Q: What chemical problem does this site pose for a binder?

A: The target, a CMP/dCMP-type deaminase domain-containing protein, presents helices in which methionine, leucine and phenylalanine lie among arginines and histidines. The binder, a nanobody, has to cover greasy surface while accommodating charged and polar neighbours. All structures and binding effects here are computed, and none has been measured.

Q: Residues are numbered sequentially along each chain, with no antibody scheme.

The target is: MNKNGEISCQVYYKAREKALNNGRVYHLAAILRRKGRVIRVGINTHKTHPRFTRTYPDGSIASHMHAEMSVLRFAQPGDTLEVMRFKKCDHTYAMAKPCEHCMRFIREFGISHVRYTNYNGEWEALQP

The starting nanobody is: EVQLVESGGGLVQAGGSLRLSCVASGIDFEYEMMAWYRQPPGNERDWVATILRKVAIYADSVKGRFTVSRDNAKNTLYLQMNSLEPEDTATYYCWDLFEEIWGQGTLVTVSS

Modelled complex:
Amino acid sequence: MNKNGEISCQVYYKAREKALNNGRVYHLAAILRRKGRVIRVGINTHKTHPRFTRTYPDGSIASHMHAEMSVLRFAQPGDTLEVMRFKKCDHTYAMAKPCEHCMRFIREFGISHVRYTNYNGEWEALQP
Amino acid sequence: EVQLVESGGGLVQAGGSLRLSCVASGIDFEYEMMAWYRQPPGNERDWVATILRKVAIYADSVKGRFTVSRDNAKNTLYLQMNSLEPEDTATYYCWDLFEEIWGQGTLVTVSS
């Protein structure tokens, strides 16, 4: 069984590979789906914006949170969004909850369901 | 290859309005995340507003007074600035987030 009961492991493997090789300190990926099918996979880059920041457990703050924004530009009402982060040291899941400003775009673009990896490395759902 | 050119700056009295334009070339403008920044004299660049498709977010200092919009047919980003205050005096820049390209800026001076 895959790590969340989903039947397609290939997209998560690809997202993980891309995120871990993004050349950044933090490794995030996002998947935009429409009627179950993958539309886009995005990763964070060196791009920054003062409103798209995350605070990490060690107290550090990073503004490299474009993974969800890079795929949301293609969103249509009813699409779903998955956001994940990977630790560099062991490639396990880490916290990837979308920030408040990303959530505004998520709601305005009509995303029907969001799930993200949490502090325990588990998938957590939220209703936008 | 990608270029952003701002225009529309000038001298305006407090309480007045200006509309800035930023013409983009060399990109598929419709899917770009565009922003306005400003640099007051002697200070660092400050974020003003960001737009992705039809959704925009604003800095608290300009919310309710400034409106960002876009015309995809003309590859043009706009900033409508109303109720201008002397504190709005700055060089205004447009920025393409994903291409990481700045325009050269347009100066806005608000006199009291």
């Amino acid at each position: 069984m895959n790590k969340n009961g989903e039947i397609s492991c290939q997209v998560y493997y690809k997202a993980r590979e891309k995120a871990l090789n993004n050349g950044r300190v933090y490794h995030l990926a996002a998947i935009l789906r429409r009627k179950g099918r993958v539309i886009r996979v995005g990763i964070n880059t060196h791009k920054t914006h003062p409103r798209f920041t995350r605070t990490y457990p060690d107290g550090s703050i990073a503004s490299h949170m474009h993974a969800e924004m890079s795929v949301l530009r293609f969103a249509q009402p009813g699409d779903t969004l998955e956001v994940m982060r990977f630790k560099k040291c062991d490639h396990t899941y880490a916290m990837a909850k979308p920030c408040e400003h990303c959530m505004r775009f998520i709601r305005e673009f009509g995303i029907s369901h969001v799930r993200y990896t949490n502090y325990n490395g588990e998938w957590e759902a939220l209703q936008p | 290859e990608v270029q952003l050119v701002e225009s529309g700056g000038g001298l305006v009295q407090a309480g007045g309005s200006l509309r800035l334009s930023c013409v983009a070339s060399g990109i598929d403008f419709e899917y770009e995340m565009m922003a306005w920044y400003r640099q007051p004299p002697g200070n660092e660049r400050d974020w003003v507003a960001t737009i992705l498709r039809k959704v925009a977010i604003y800095a608290d200092s300009v919310k309710g007074r400034f409106t960002v919009s876009r015309d995809n047919a003309k590859n043009t980003l706009y900033l409508q600035m109303n109720s201008l205050e002397p504190e709005d005096t700055a060089t205004y820049y447009c920025w393409d987030l994903f291409e990481e390209i700045w325009g050269q800026g347009t100066l806005v001076t608000v006199s009291s």

What happens with the binder edits I57V and L97M?

A: I57 in CDR2 rests on target F52, R104 and F105, and L97 in CDR3 on target K47. The pair is predicted to be neutral, so the starting design remains the parent, the best so far. In a shifted pose, V57 lies against target H101, R104 and F105, and M97 against M65 and H66, apparently an even trade of partners.

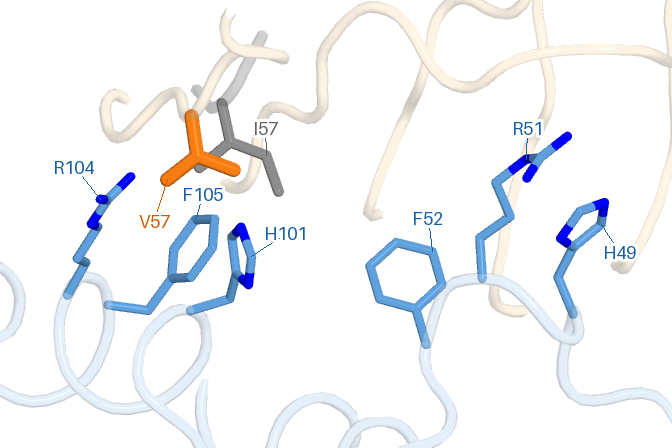
I57V near target H49, R51, F52, H101, R104 and F105, with the old side chain gray, the new one orange and target residues blue. These views use one predicted model apiece and draw its polar contacts as dashes; the description keeps to bonds found in a majority of the models.

Q: What about E32D in CDR1?

A: E32 only grazes target R73. Predicted affinity stays about the same, and the parent stands. The pose moves and D32 has no stable contact, so this side chain probably contributes little.

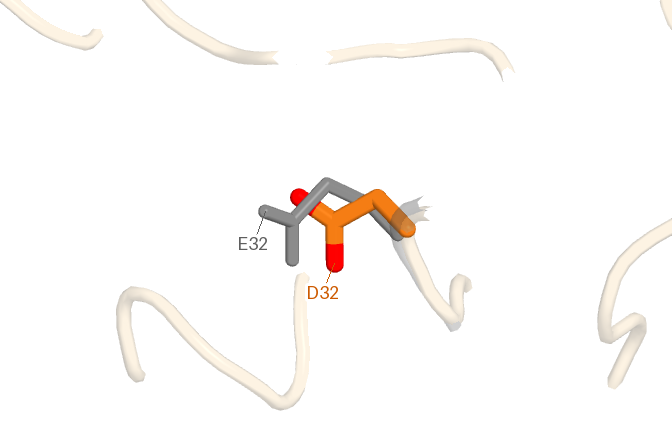
E32D, with the old binder laid onto the new pose and no target residue close enough to draw.

Q: And Y31M, next door?

A: Y31 packs against target R73 and F74, and its backbone hydrogen-bonds to R73. The edit is expected to enhance affinity, and this variant becomes the parent. M31 keeps those contacts, while the pose shifts and binder L52 gains target L72. A flexible side chain in place of the ring may let the nanobody settle more closely.

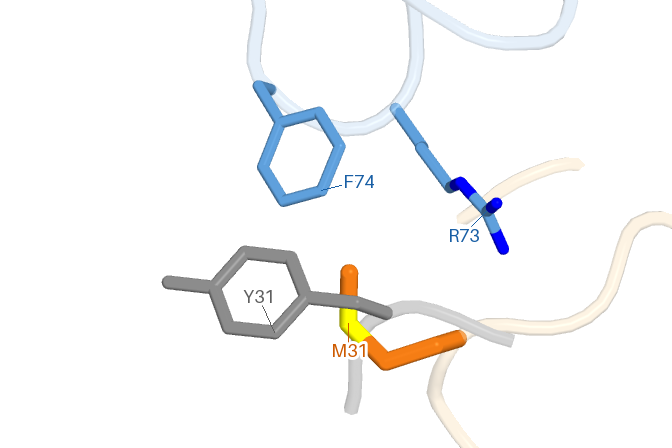
Y31M beside target R73 and F74.

Q: How do T50I, L52Q and R53Y fare in CDR2?

A: T50 touches target F105, and L52 sits among target L72, R73, F105 and F109. R53 lies on target R73 and F109 and hydrogen-bonds to the backbone of R73 and A75. The variant is predicted to bind far worse and is dropped. No reliable pose emerges. A polar amide in a greasy patch and the loss of arginine's hydrogen bonds are both plausible causes.

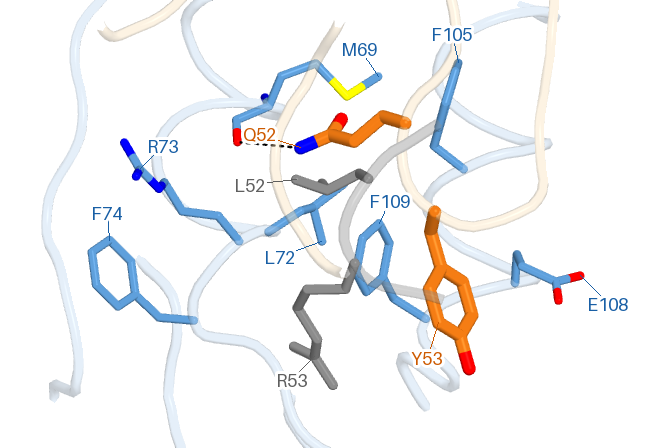
L52Q and R53Y with target M69, L72, R73, F74, F105, E108 and F109.

Q: What of M31Y, I51L and F98W?

A: M31 contacts target R73 and F74, I51 has no steady partner, and F98 in CDR3 covers target M65, M69, S70 and R73. This is a much poorer predicted binder, so the parent stays. Its placement is too uncertain to read contacts from. It undoes the favorable Y31M, though the other edits may add to the loss.

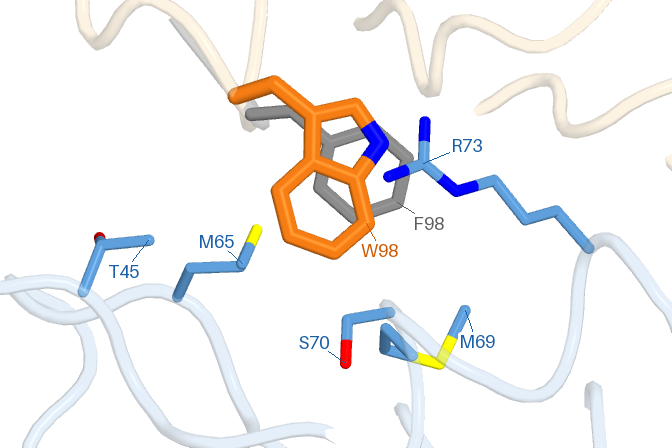
F98W laid onto the earlier design's pose, near target T45, M65, M69, S70 and R73.

Q: Suppose CDR3 takes F98I and E100Q.

A: F98 covers that same patch. E100 forms a salt bridge with target R24, hydrogen-bonds to the backbone of K47 and T48, and leans on K47. The edits are expected to reduce affinity and are not kept. I98 merely brushes target H66 and R73, while Q100 stays by target H46 and K47 without the salt bridge. Losing either the ring or the charge could be responsible.

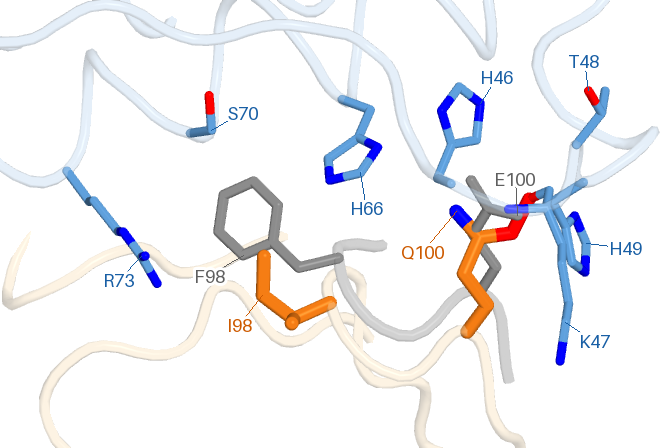
E100Q and F98I with target H46, K47, T48, H49, H66, S70 and R73.

Q: How about L52M, Y58F and E100L?

A: L52 occupies the patch around target F105, Y58 hardly reaches target R104, and E100 pairs with target R24. The combination is predicted to be deleterious, leaving the parent in place. M52 keeps leucine's partners and the F58 backbone hydrogen-bonds to target R104, but L100 only packs on target H46. The missing polar contacts of E100 are the likeliest cost, though that edit is not isolated.

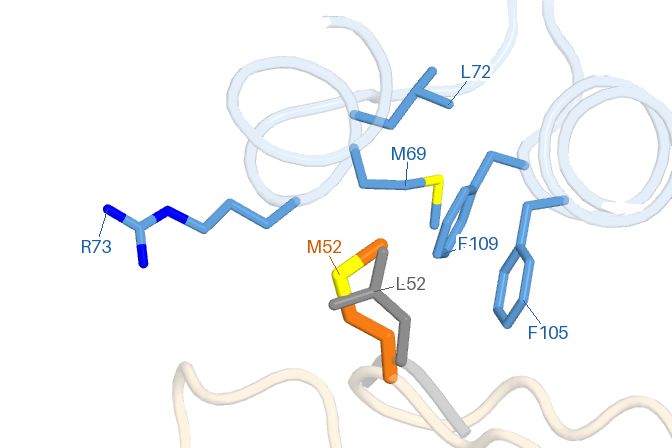
L52M among target M69, L72, R73, F105 and F109.

Q: What follows from M31Y, V55W and F98Q?

A: M31 lies on target R73 and F74, V55 in CDR2 on target F105, E108 and F109, and F98 over the patch around target M69. Predicted binding is far worse, and the variant is discarded. It has no dependable pose. Besides the return of tyrosine, tryptophan may crowd valine's spot, and glutamine may cover methionines poorly.

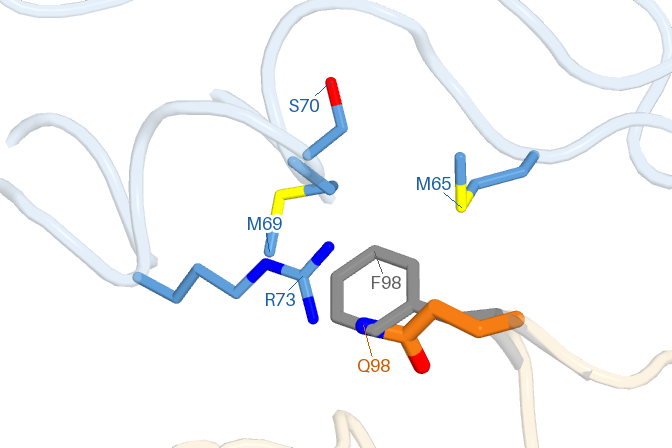
F98Q laid onto the earlier design's pose, near target M65, M69, S70 and R73.

Q: What does F98W do alone?

A: F98 packs against target M65, M69, S70 and R73. Tryptophan is predicted to bind worse, so phenylalanine stays. W98 keeps those partners and adds packing and a backbone hydrogen bond with target K47, yet binder L52 loses target L72. The larger ring may gain locally while disturbing the fit of CDR2.

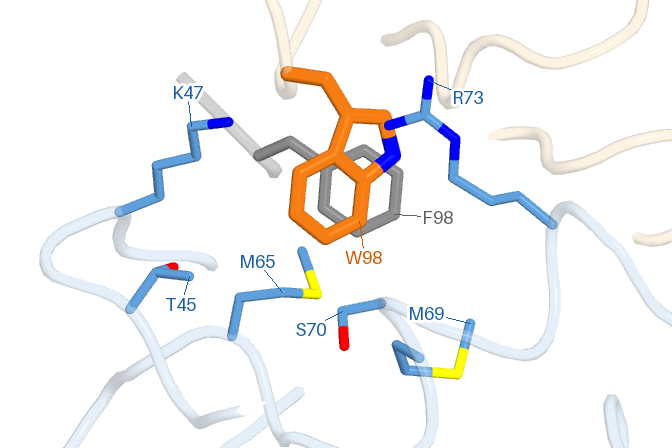
F98W with target T45, K47, M65, M69, S70 and R73.

Q: And I51L, L52F and F98I together?

A: I51 makes no lasting contact, L52 touches target L72, R73, F105 and F109, and F98 spans target M65 to R73. These edits are expected to reduce affinity greatly and are rejected. L51 remains unengaged, F52 adds target M69, and binder E32 gains a salt bridge with target R73. However, I98 retains only R73, and binder E100 no longer packs on target K47. A weakened CDR3 grip may outweigh the gains.

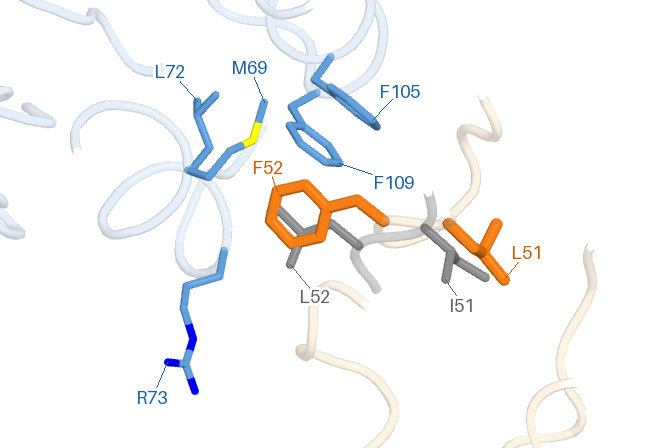
L52F and I51L with target M69, L72, R73, F105 and F109.

Q: What about L52I by itself?

A: L52 reaches target L72 as well as R73, F105 and F109. The isoleucine variant is a poorer predicted binder and is set aside. I52 loses L72, and new contacts from binder M33 to target M65 and binder F98 to target H66 do not compensate. The isomers are similarly greasy, so shape probably matters: isoleucine branches closer to the backbone.

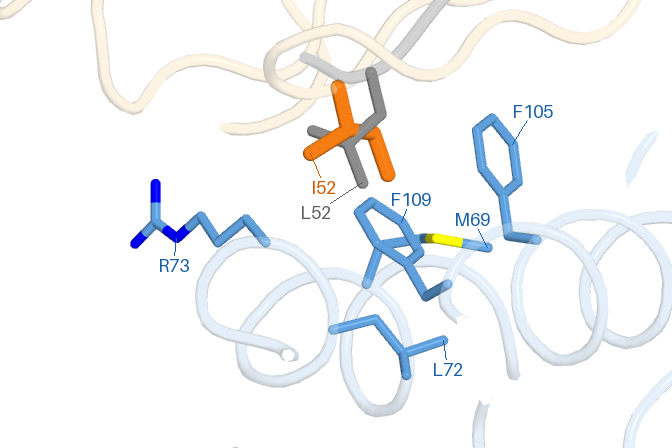
L52I among target M69, L72, R73, F105 and F109.

Q: How do L52R and F98K fare?

A: L52 covers target L72, F105 and F109, F98 covers target M65, M69 and S70, and both touch R73. The pair is predicted to be deleterious, and the parent is unchanged. In a shifted pose, R52 hydrogen-bonds to the backbone of target R73 and A75 but leaves L72 and F105, while K98 touches only R73. Binder M31 also loses its packing on target R73 and F74. Positive charges seem poor substitutes for this nonpolar cover.

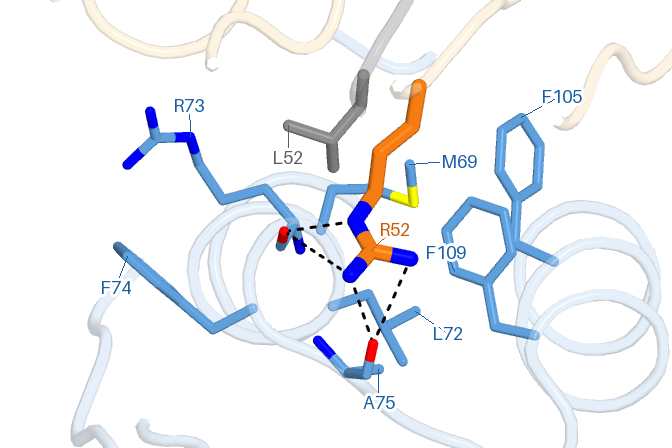
L52R with target M69, L72, R73, F74, A75, F105 and F109.

Q: What does L97N do?

A: L97 now rests on target M65. The edit is predicted to be neutral and is not adopted. N97 just skims target H66, and binder M33 loses target F105, which suggests that these contacts are dispensable.

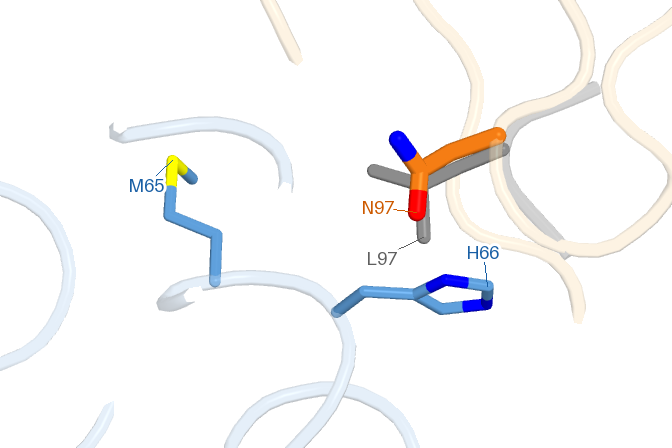
L97N near target M65 and H66.

Q: What happens with L52M, V55Y and F98G?

A: L52 and V55 share target F105 and F109, and F98 lies over target M65, M69, S70 and R73. The variant is a far poorer predicted binder and is not kept. No trustworthy pose is found. Glycine removes the ring's packing entirely and tyrosine may be too bulky, but their effects cannot be separated.

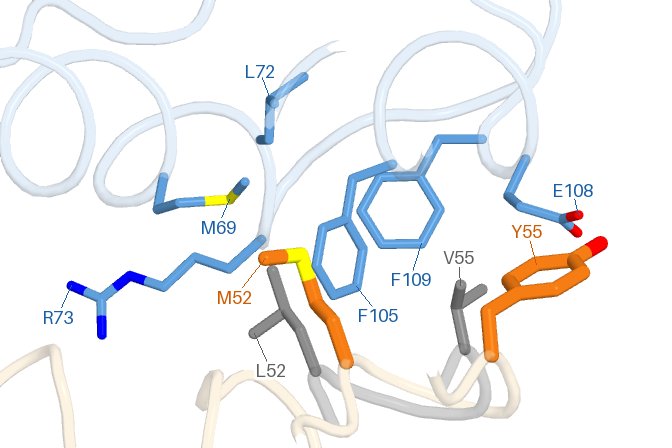
L52M and V55Y with target M69, L72, R73, F105, E108 and F109.

Q: And with I51M, V55Y and E100D?

A: I51 lacks a steady contact, V55 packs on target F105, E108 and F109, and E100 engages target R24, K47 and T48. A large drop in affinity is expected, so the parent holds. The pose is again unresolved. Aspartate keeps the charge with less reach, and every variant so far with an aromatic at binder position 55 has lost its pose, though always alongside other edits.

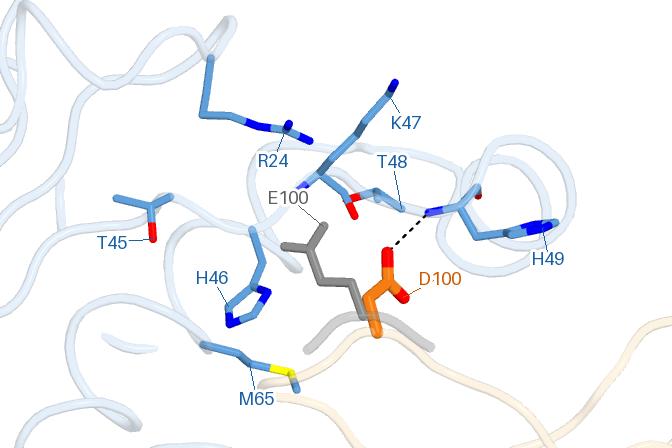
E100D near target R24, T45, H46, K47, T48, H49 and M65.

Q: What about I57V, W95R and L97N?

A: I57 now lies on target H101, R104 and F105, W95 in CDR3 has no regular partner, and L97 touches target M65. This variant is predicted to bind better and becomes the parent. V57 keeps the same partners, while R95 and N97 barely reach target A62 and H66, respectively. With a shift in pose, binder L52 gains target M69 and binder R53 hydrogen-bonds to the backbone of target L72, although binder M33 and T50 slip off F105. The benefit may be indirect. W95R is the only new edit, but it is never tried alone.

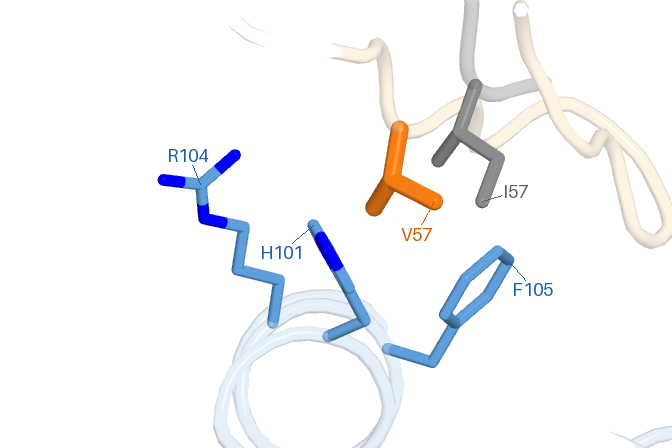
I57V beside target H101, R104 and F105.

Q: How do L52F, E100T and I101F fare?

A: L52 contacts target M69, L72, R73, F105 and F109, E100 pairs with target R24, and binder I101 grazes target T48 and H49. The set is predicted to be strongly deleterious and is dropped. No pose can be assigned with confidence. Threonine cannot form the salt bridge, and either new ring might crowd the interface.

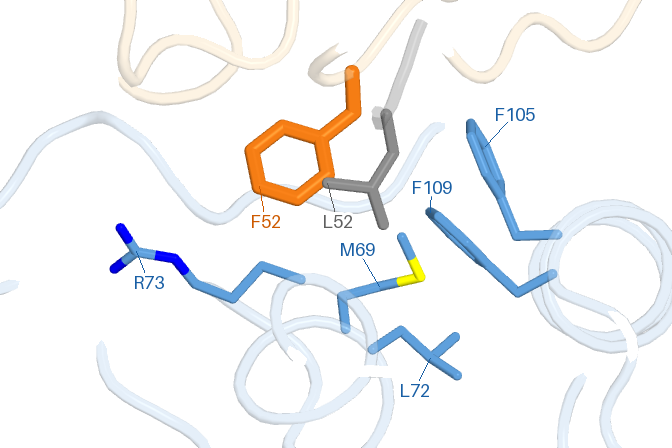
L52F among target M69, L72, R73, F105 and F109.

Q: What do T50L and K54E do in CDR2?

A: T50 now scarcely touches target F105, and K54 has no stable contact. The pair is expected to enhance affinity and is carried forward. L50 packs against target M65 and F105, E54 brushes target F109, and binder W47 gains target I61. Leucine plausibly fills a greasy gap, and glutamate may suit this arginine-rich surface, but neither can take sole credit.

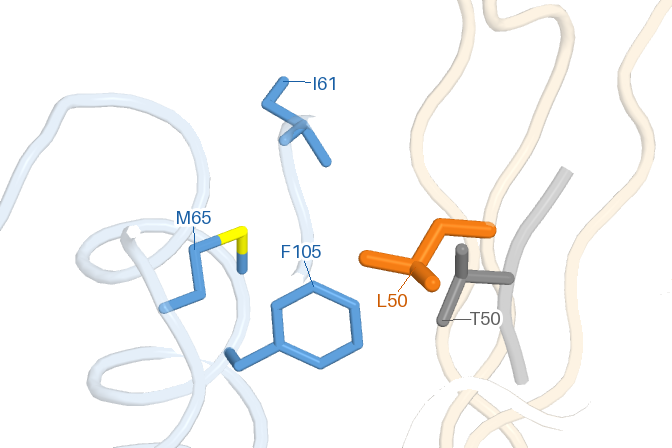
T50L with target I61, M65 and F105.

Q: Which design is best overall?

A: That last variant, carrying Y31M, T50L, K54E, I57V, W95R and L97N. It is predicted to bind far better than the start, with moderate confidence in the modelled interface.

Its sequence is: EVQLVESGGGLVQAGGSLRLSCVASGIDFEMEMMAWYRQPPGNERDWVALILREVAVYADSVKGRFTVSRDNAKNTLYLQMNSLEPEDTATYYCRDNFEEIWGQGTLVTVSS

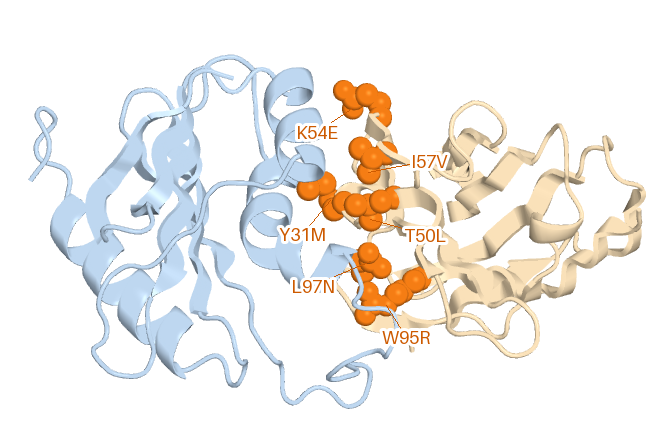
The final complex, target pale blue and binder pale orange, with side chains that differ from the start as orange spheres.

Q: What does this target want from a binder?

A: The predictions favor medium-sized aliphatic side chains over target M65, M69, L72, F105 and F109, supplied by binder L50, L52, V55 and V57. They favor leucine over isoleucine at binder position 52, methionine over tyrosine at 31 against target R73 and F74, and phenylalanine over tryptophan at 98 against target M69, S70 and R73. Around this core, the best model has binder R53 hydrogen-bonding to the target backbone and E100 pairing with target R24. Binder positions 32 and 97 appear tolerant.

On the weaker evidence of combined edits, the predictions discourage polar, charged or aromatic residues at binder position 52, large rings at 55, removal of the ring at 98, and replacement of R53 or E100.